# Editing an antibody against an HPr family protein

The target is an HPr family phosphocarrier protein from Pygmaiobacter massiliensis: MQQFSCTLADPEGLHARPAGKLVSLACSYASVIELHKAEKTANCRRLFALLSLCVRSGEPITFTAEGEDEEAAIAALRAFVLTLS

The starting binder is an antibody Fv: VH: DVQLQESGPSLVKPSQTLSLTCSVTGDSITNKKWSWIRKFPGNRLEYMGYVLSEDIAFYNPSLKSRISITRDTSKNQYYLDLNSVTTEDTATYYCANGMFDYWGQGTLVTVSA VL: DIVLTQSPATLSVTPGNSVSLSCRASQSVDRYLHWYQQKSHESPRLLIKYATTLESGIPSRFSGSGSGTDFTLSINSVETEDFGMYFCQQFEDQPRTFGGGTKLEIK

This is the structural model for those sequences.
Amino acid sequence: MQQFSCTLADPEGLHARPAGKLVSLACSYASVIELHKAEKTANCRRLFALLSLCVRSGEPITFTAEGEDEEAAIAALRAFVLTLS
Amino acid sequence: DVQLQESGPSLVKPSQTLSLTCSVTGDSITNKKWSWIRKFPGNRLEYMGYVLSEDIAFYNPSLKSRISITRDTSKNQYYLDLNSVTTEDTATYYCANGMFDYWGQGTLVTVSA
Amino acid sequence: DIVLTQSPATLSVTPGNSVSLSCRASQSVDRYLHWYQQKSHESPRLLIKYATTLESGIPSRFSGSGSGTDFTLSINSVETEDFGMYFCQQFEDQPRTFGGGTKLEIK
């Protein structure tokens, strides 16, 4: 398993537009990619699960990737988060 | 070689808290998901949740008000606490890793007055 | 929750014959479905991961197929050690869920 913790700088947090881009990214990898906020988790392939997390700007979150391409998936997630600033 | 071993009481009274320990050997419990799963009489399996860190866990919504999963990295152990048990919580409890490719042997917990 | 429905509930077979076990998901789980075997008094054993990938150390008479909502576990030439319970399990969404199981028993 690979993981990556961060915060989102976007003042609107993980709103529909960046959430949709995250879904597209997650669908391009075979690994199971999940986003964790406290006791809640969402599969990054499922848009409404991501939106239901209600991730706000500055909240600590963690991505996990588990599967054959988990290292490439985590690297892509790091790059993706940087594009949101 | 990863091994998981459940330990704890085999009998718990209704309304009490069921507390179990999973001891992990052959790997560190840090930076990985560690799960609890139970099997009821009649062979129904239920995923209960996992712990990832002191601040990150997931609990099945069917259990969220009653369940806590925690860990102690110094002992390489993680724990299940299930509050306010009833006879319907009688099951075999398994610890497992995040993708369920490693399982403990299971421990039967009976909830009875 | 994603419901996994396994059929048949019980399958009686003479050793040497081949069988297929069905798992149907209430919504797409893509390839994120695993198959487990559980014999009496044992822990579940992973057989097939990601619908089609044979786990290391599992005999090649086991195979998995399907994607999305319909999945099949096939056992070619059933051996006496194959009798027991078989479960499917999905990793597409939380909470993780299991099928109700298929009991494979001697005819």
């Amino acid at each position: 398993m690979q993981q990556f913790s961060c915060t989102l700088a976007d003042p609107e947090g993980l709103h529909a537009r960046p959430a949709g881009k995250l879904v597209s990214l997650a669908c391009s990898y075979a690994s199971v990619i999940e986003l964790h906020k406290a006791e809640k988790t969402a599969n990054c392939r499922r848009l409404f699960a991501l939106l239901s997390l209600c991730v706000r700007s500055g909240e600590p979150i963690t991505f996990t990737a588990e599967g054959e391409d988990e290292e490439a998936a985590i690297a892509a997630l790091r790059a993706f988060v940087l594009t949101l600033s | 070689d990863v091994q998981l071993q459940e330990s704890g009481p085999s009998l718990v009274k209704p309304s009490q808290t069921l507390s179990l320990t999973c001891s992990v050997t052959g790997d560190s419990i840090t930076n990985k998901k560690w799960s609890w799963i139970r099997k009821f009489p009649g062979n129904r399996l239920e995923y209960m949740g996992y712990v990832l860190s002191e601040d990150i866990a997931f609990y099945n919504p069917s259990l969220k008000s009653r369940i806590s999963i925690t860990r102690d990295t110094s002992k390489n152990q993680y724990y299940l606490d299930l509050n306010s048990v009833t006879t319907e919580d009688t099951a075999t409890y398994y610890c497992a890793n995040g993708m369920f490719d490693y399982w403990g042997q299971g421990t039967l917990v009976t909830v009875s007055a | 929750d994603i419901v996994l429905t396994q059929s048949p509930a019980t399958l009686s077979v003479t050793p040497g014959n081949s069988v297929s076990l069905s798992c149907r998901a209430s919504q797409s789980v893509d390839r994120y479905l695993h198959w487990y075997q559980q014999k009496s008094h044992e822990s579940p054993r992973l057989l097939i991961k990601y619908a089609t990938t044979l786990e290391s150390g599992i005999p090649s008479r086991f195979s998995g197929s399907g994607s999305g909502t319909d999945f099949t576990l096939s056992i070619n030439s059933v051996e006496t050690e194959d009798f027991g319970m078989y479960f499917c399990q999905q990793f597409e969404d939380q909470p993780r869920t299991f099928g109700g199981g298929t009991k494979l028993e001697i005819k």

The site spans a face of the target's strands, including V32, E34, H36, T64 and E66, and nearby loops carrying M1, A30, E39, R45 and R46. Binder residues take the prefix H: (heavy) or L: (light), target residues take none, and numbering runs sequentially along each chain.

Every structure here, and every verdict on binding, comes from computation rather than measurement. Each trial modifies the working design, the best one so far.

## H:A57K + H:G98N + L:E92D + L:Q94H

H:A57 grazes the target around E39, and H:G98 grazes E66. L:E92 forms salt bridges with R45 and R46, while L:Q94 hydrogen-bonds to E34. Would these edits make the binder better?

Probably, yes: predicted binding improves, and all four enter the working design. H:N98 hydrogen-bonds to E66, while L:D92 and L:H94 preserve their predecessors' contacts and H:K57 stays peripheral. The salt bridges from H:K33 to E66 and L:R96 to E34 disappear. Giving E66 a polar partner in place of glycine may help, but no edit can be credited alone.

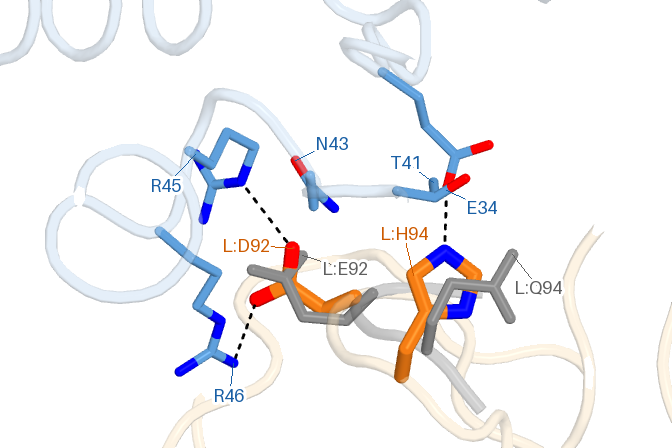
L:E92D and L:Q94H near E34, T41, N43, R45 and R46, with old side chains gray, new ones orange and target residues blue. Dashes in these pictures mark polar contacts in a single prediction; some don't hold up in repeat predictions, and the text doesn't count them.

## H:Y50F + H:L52A + H:Y59R + L:D30Q

H:Y50 hydrogen-bonds to H36 and T41, H:L52 rests against M1, H:Y59 skims E39, and L:D30 pairs with R45. Would this variant outcompete the working design?

No, it is predicted to lose badly. H:F50 lacks the hydrogen-bonding hydroxyl, H:A52 no longer reaches M1, and neutral L:Q30 only brushes R45. New salt bridges from H:R59 and H:K57 to E39 apparently cannot offset these losses.

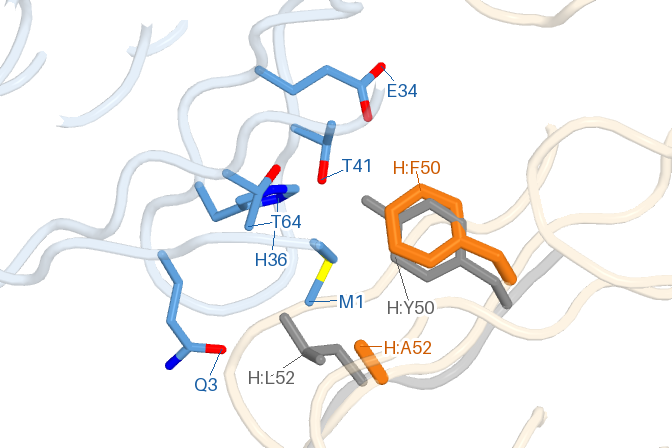
H:Y50F and H:L52A beside M1, E34, H36 and T41.

## L:Y50H

L:Y50 lies at the fringe of A30, V32, E66 and G67. How would histidine change the interaction?

It is expected to weaken it greatly, and the model cannot place the variant with confidence. Such faint contacts do not explain this; perhaps the larger ring supports neighboring binder loops.

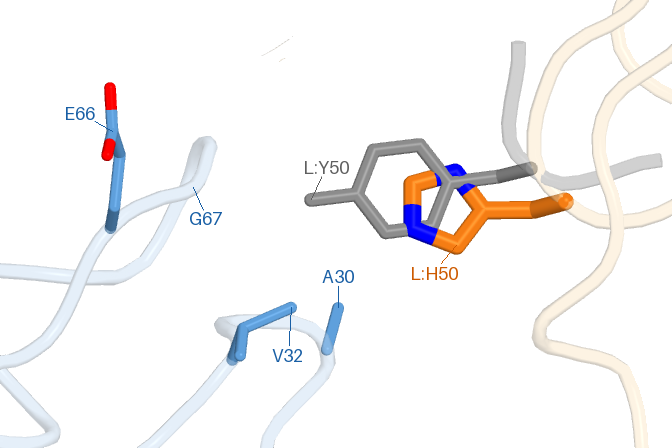
L:Y50H with A30, V32, E66 and G67.

## H:M99K

H:M99 lies against E66. Is lysine's effect on affinity positive, negative or null?

Roughly null, by prediction, so methionine stays. H:K99 rests against E66 without forming a salt bridge. Opposite charges can be neighbors without paying off, possibly because they remain well hydrated.

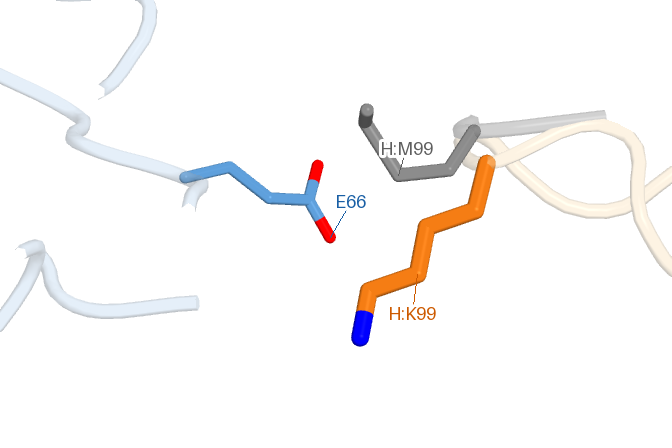
H:M99K next to E66.

## H:Y50R + H:N98D + L:Y32F + L:D92Y

H:Y50 hydrogen-bonds to H36 and T41, H:N98 to E66, and L:Y32 to the backbone of Y29 and A30. L:D92 pairs with R45 and R46. Is binding better after these edits, or not?

Not better; it is computed to be about the same, and the edits are dropped. H:R50 keeps the hydrogen bonds, whereas H:D98 leaves the like-charged E66. L:F32 loses the bonds to the target backbone but still covers V32 and R45. L:Y92 trades salt bridges for packing against R46, keeping its backbone bond to N43. Elsewhere, H:K33 regains E66 and other hydrogen bonds shift, so gains may be masking losses.

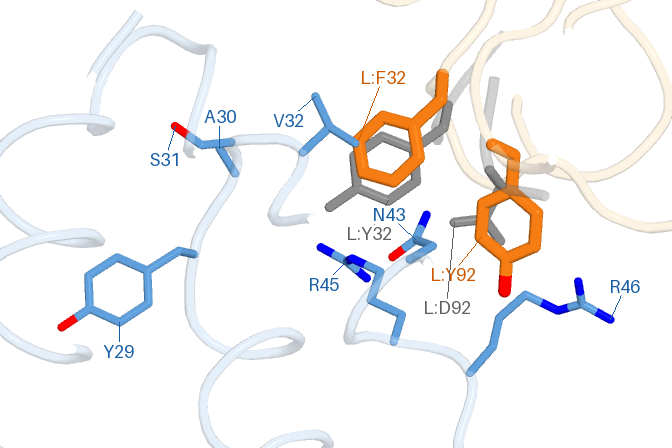
L:Y32F and L:D92Y among Y29, A30, V32, N43, R45 and R46.

## L:D93Q

L:D93 sits against R46. Would glutamine make the binder better?

Probably not; the prediction is worse. L:Q93 hardly reaches R46. Even without a salt bridge, a short acidic side chain may suit this positive patch better than a longer neutral one.

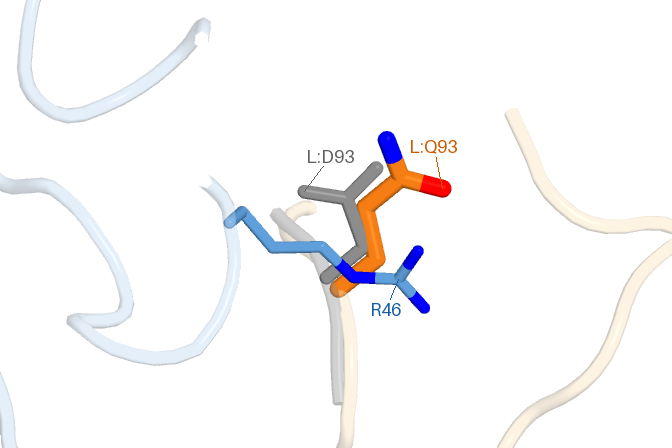
L:D93Q beside R46.

## H:Y50W + H:I56L + L:S28T + L:Y32I

H:Y50 bonds to H36 and T41, and H:I56 nestles against H36 and T62. The L:S28 backbone bonds to R46, while L:Y32 covers V32 and R45 and bonds to the target backbone. Would this variant outcompete the working design?

No, it is expected to fall far behind, with no reliable binding arrangement. Tryptophan may crowd the strands, and isoleucine cannot supply tyrosine's flat ring or hydroxyl, but the blame cannot be assigned.

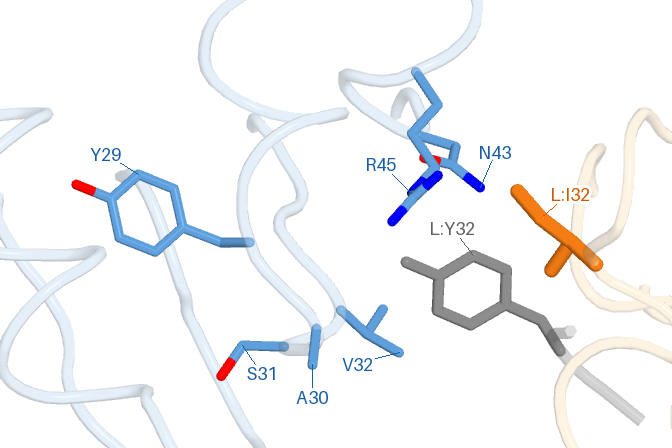
L:Y32I near Y29, A30, V32 and R45.

## H:M99Y

H:M99 leans on E66. How would tyrosine change the interaction?

It likely wouldn't change predicted binding, and methionine is kept. H:Y99 makes the same contact. Since methionine, lysine and tyrosine fare alike, this position seems tolerant of varied long or bulky side chains.

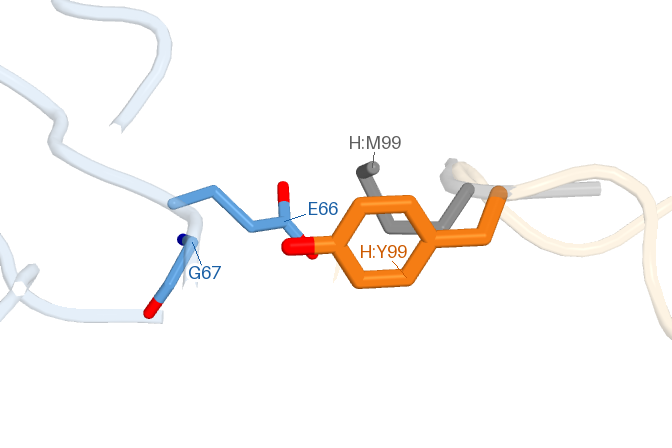
H:M99Y with E66 and G67.

## H:Y50P + H:D55K + L:S28G + L:D30E

H:Y50 bonds to H36 and T41, H:D55 skirts A38 and E39, the L:S28 backbone bonds to R46, and L:D30 pairs with R45. Is the effect on affinity positive, negative or null?

Strongly negative, by prediction, and the complex cannot be modelled confidently. Proline removes tyrosine's reach and may distort the binder's strand, while glycine may loosen its loop. Any of the edits could contribute.

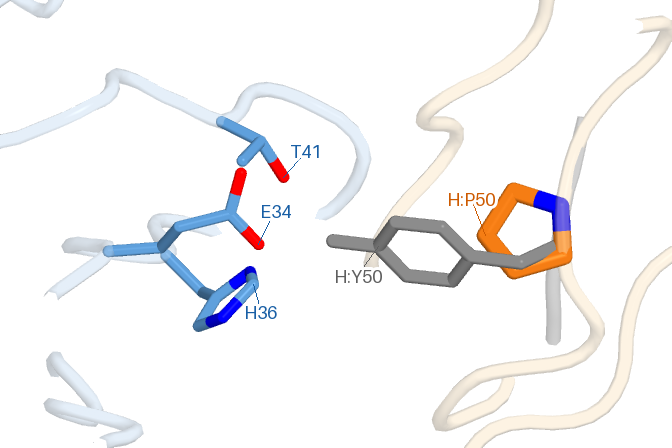
H:Y50P, with the variant laid onto the earlier design's pose, near E34, H36 and T41.

## H:K33I

H:K33 forms a salt bridge with E34, hydrogen-bonds to T64 and touches M1. Is binding better with isoleucine, or not?

Not better; it is predicted to be worse. H:I33 retains only the M1 contact, and new backbone hydrogen bonds elsewhere do not make up the difference. This acidic, polar patch appears to need lysine's reach and charged tip.

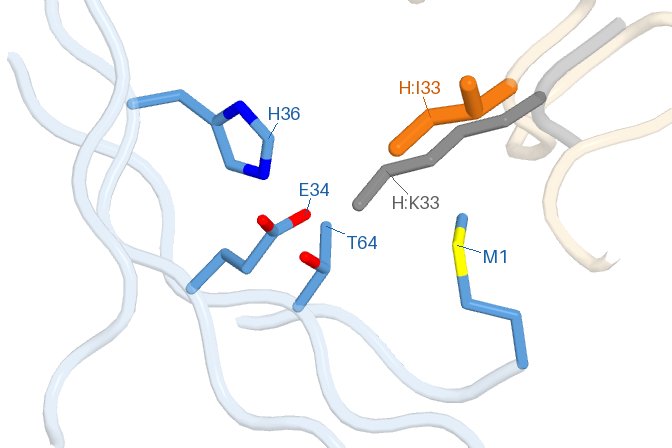
H:K33I among M1, E34, H36 and T64.

## L:D30E

L:D30 both lies against R45 and forms a salt bridge with it. Would glutamate make the binder better?

Probably not; it looks much worse in the model. L:E30 keeps the salt bridge but loses the close packing. Charge alone is apparently insufficient: the extra methylene may spoil a snug fit, which could also have hurt the earlier glutamine and glutamate variants.

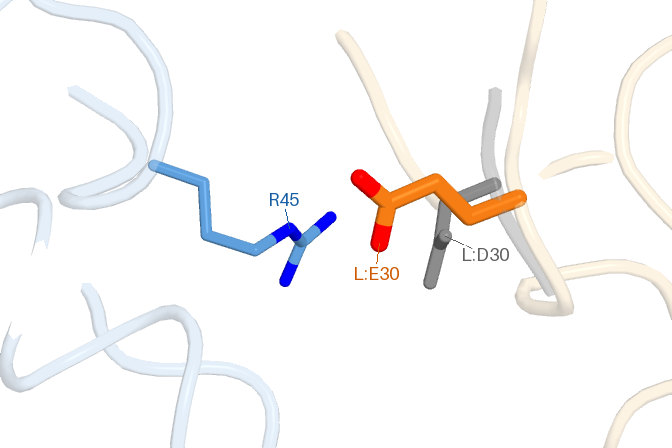
L:D30E facing R45.

## L:D93P

L:D93 rests against R46. Would the proline variant outcompete the working design?

No, it is predicted to lose by a wide margin, and its placement is uncertain. Like glutamine, proline removes the charge. It also restricts the backbone, which might displace the neighboring contacts of L:D92 and L:H94.

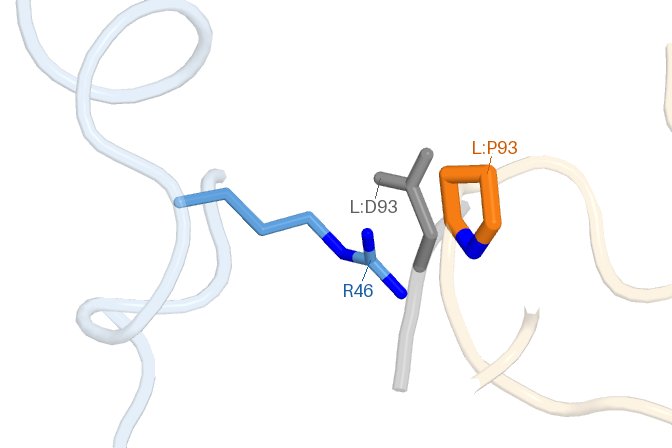
L:D93P beside R46.

## H:F100L

H:F100, in the third heavy-chain loop, has no lasting contact with the target. How would leucine change the interaction?

It is predicted to strengthen it greatly, and the edit joins the working design. H:L100 also stays off the target, and H:Y50 loses its hydrogen bond to H36, so the contacts do not explain the gain. A smaller hydrophobic side chain might let the loop or the two chains settle more favorably.

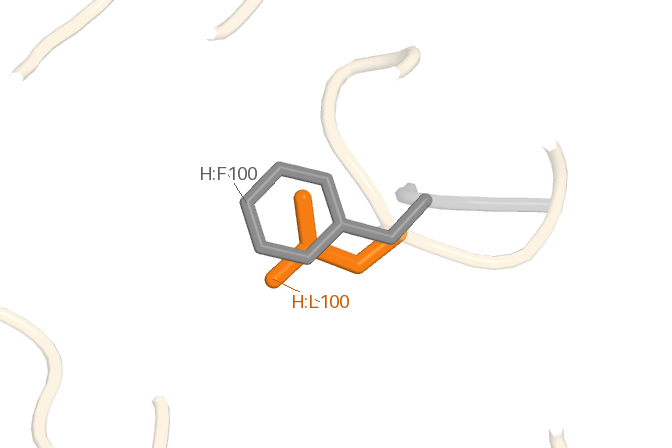
H:F100L, with no target residue close enough to be drawn.

## H:L52M

H:L52 touches M1. Is methionine's effect on affinity positive, negative or null?

Positive, by prediction, and the edit is kept. H:M52 still meets M1, and its flexible, unbranched chain may fit there better. The contacts offer little confirmation: H:K33 slips off M1, H:Y50 slips off H36, and H:D55 approaches the like-charged E39.

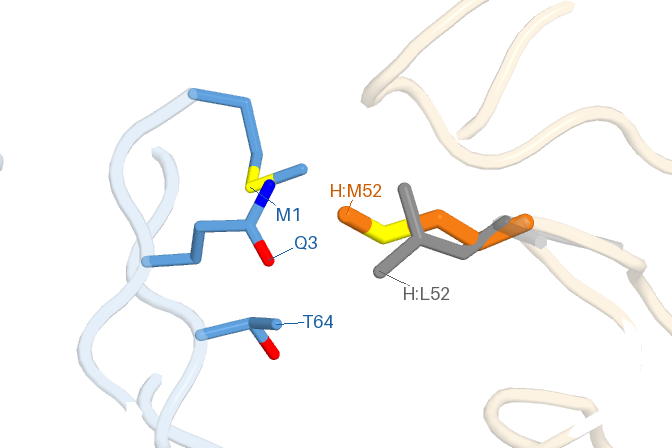
H:L52M near M1, Q3 and T64.

## H:D55Y

H:D55 now sits close to E39, acid beside acid. Is binding better with tyrosine, or not?

Not better; it is computed to be about unchanged, so aspartate stays. H:Y55 removes the like-charge pairing but only grazes E39. The repulsion was perhaps mild, as is common where water screens charges.

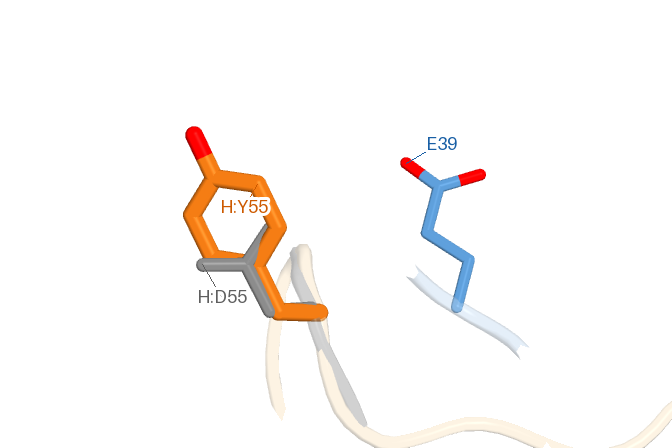
H:D55Y beside E39.

## H:M52L + L:D30H + L:R31Y + L:Y32F

H:M52 touches M1, L:D30 touches R45, and L:R31 touches A30. L:Y32 bonds to the backbone of Y29 and A30. Would these edits make the binder better?

Probably not; predicted binding is much worse. H:L52 still meets M1 but undoes an earlier gain. L:H30 and L:Y31 make only glancing contact, and L:F32 loses the hydrogen bonds. L:Y32F appeared earlier in a variant that held level, so the other edits may matter more.

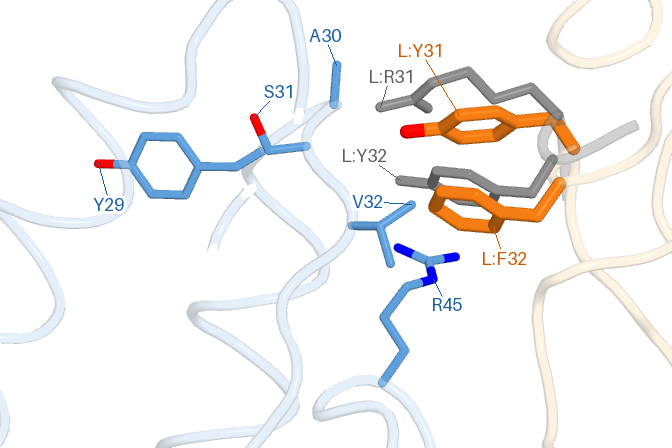
L:Y32F and L:R31Y near Y29, A30, S31, V32 and R45.

## The resulting design

The best design overall has this sequence: VH: DVQLQESGPSLVKPSQTLSLTCSVTGDSITNKKWSWIRKFPGNRLEYMGYVMSEDIKFYNPSLKSRISITRDTSKNQYYLDLNSVTTEDTATYYCANNMLDYWGQGTLVTVSA VL: DIVLTQSPATLSVTPGNSVSLSCRASQSVDRYLHWYQQKSHESPRLLIKYATTLESGIPSRFSGSGSGTDFTLSINSVETEDFGMYFCQQFDDHPRTFGGGTKLEIK

It carries H:L52M + H:A57K + H:G98N + H:F100L + L:E92D + L:Q94H. It is predicted to bind far better than the start, with a confidently modelled interface.

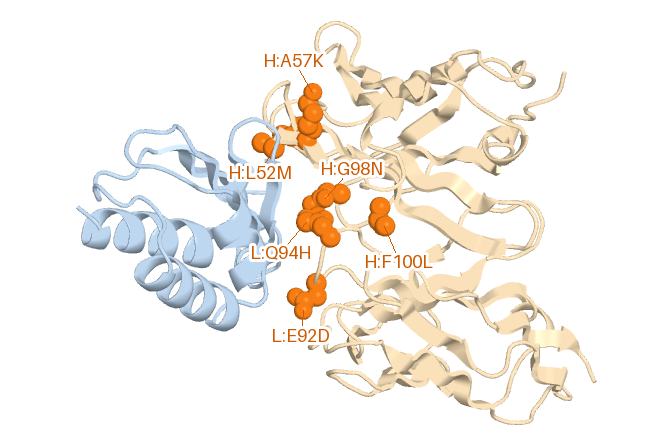
The whole final complex, with the target pale blue, the binder pale orange and side chains that differ from the start as orange spheres.

## What this target wants

Around R45 and R46, the predictions favor short acidic side chains, with aspartate at L:30 and L:93. L:D92 supplies salt bridges there, although a variant with tyrosine held level. An aromatic ring at L:32 covers V32 and R45, and tyrosine is preferred at nearby L:50.

On the strands, the predictions favor hydrogen-bond donors. H:K33 engages E34 and T64, H:Y50 and L:H94 bond to E34, and H:N98 meets E66, though only the lysine was tested alone. Methionine at H:52 suits M1, and leucine at H:100 helps without touching the target. H:55 and H:99 tolerate the replacements tried.

The predictions argue against lengthening L:D30, putting glutamine or proline at L:93, swapping L:Y50 for histidine, or making H:33 hydrophobic. Variants with phenylalanine, tryptophan or proline at H:50 also fare poorly, though always alongside other edits. Here, the right charge seems to help most when the side chain carrying it also fits.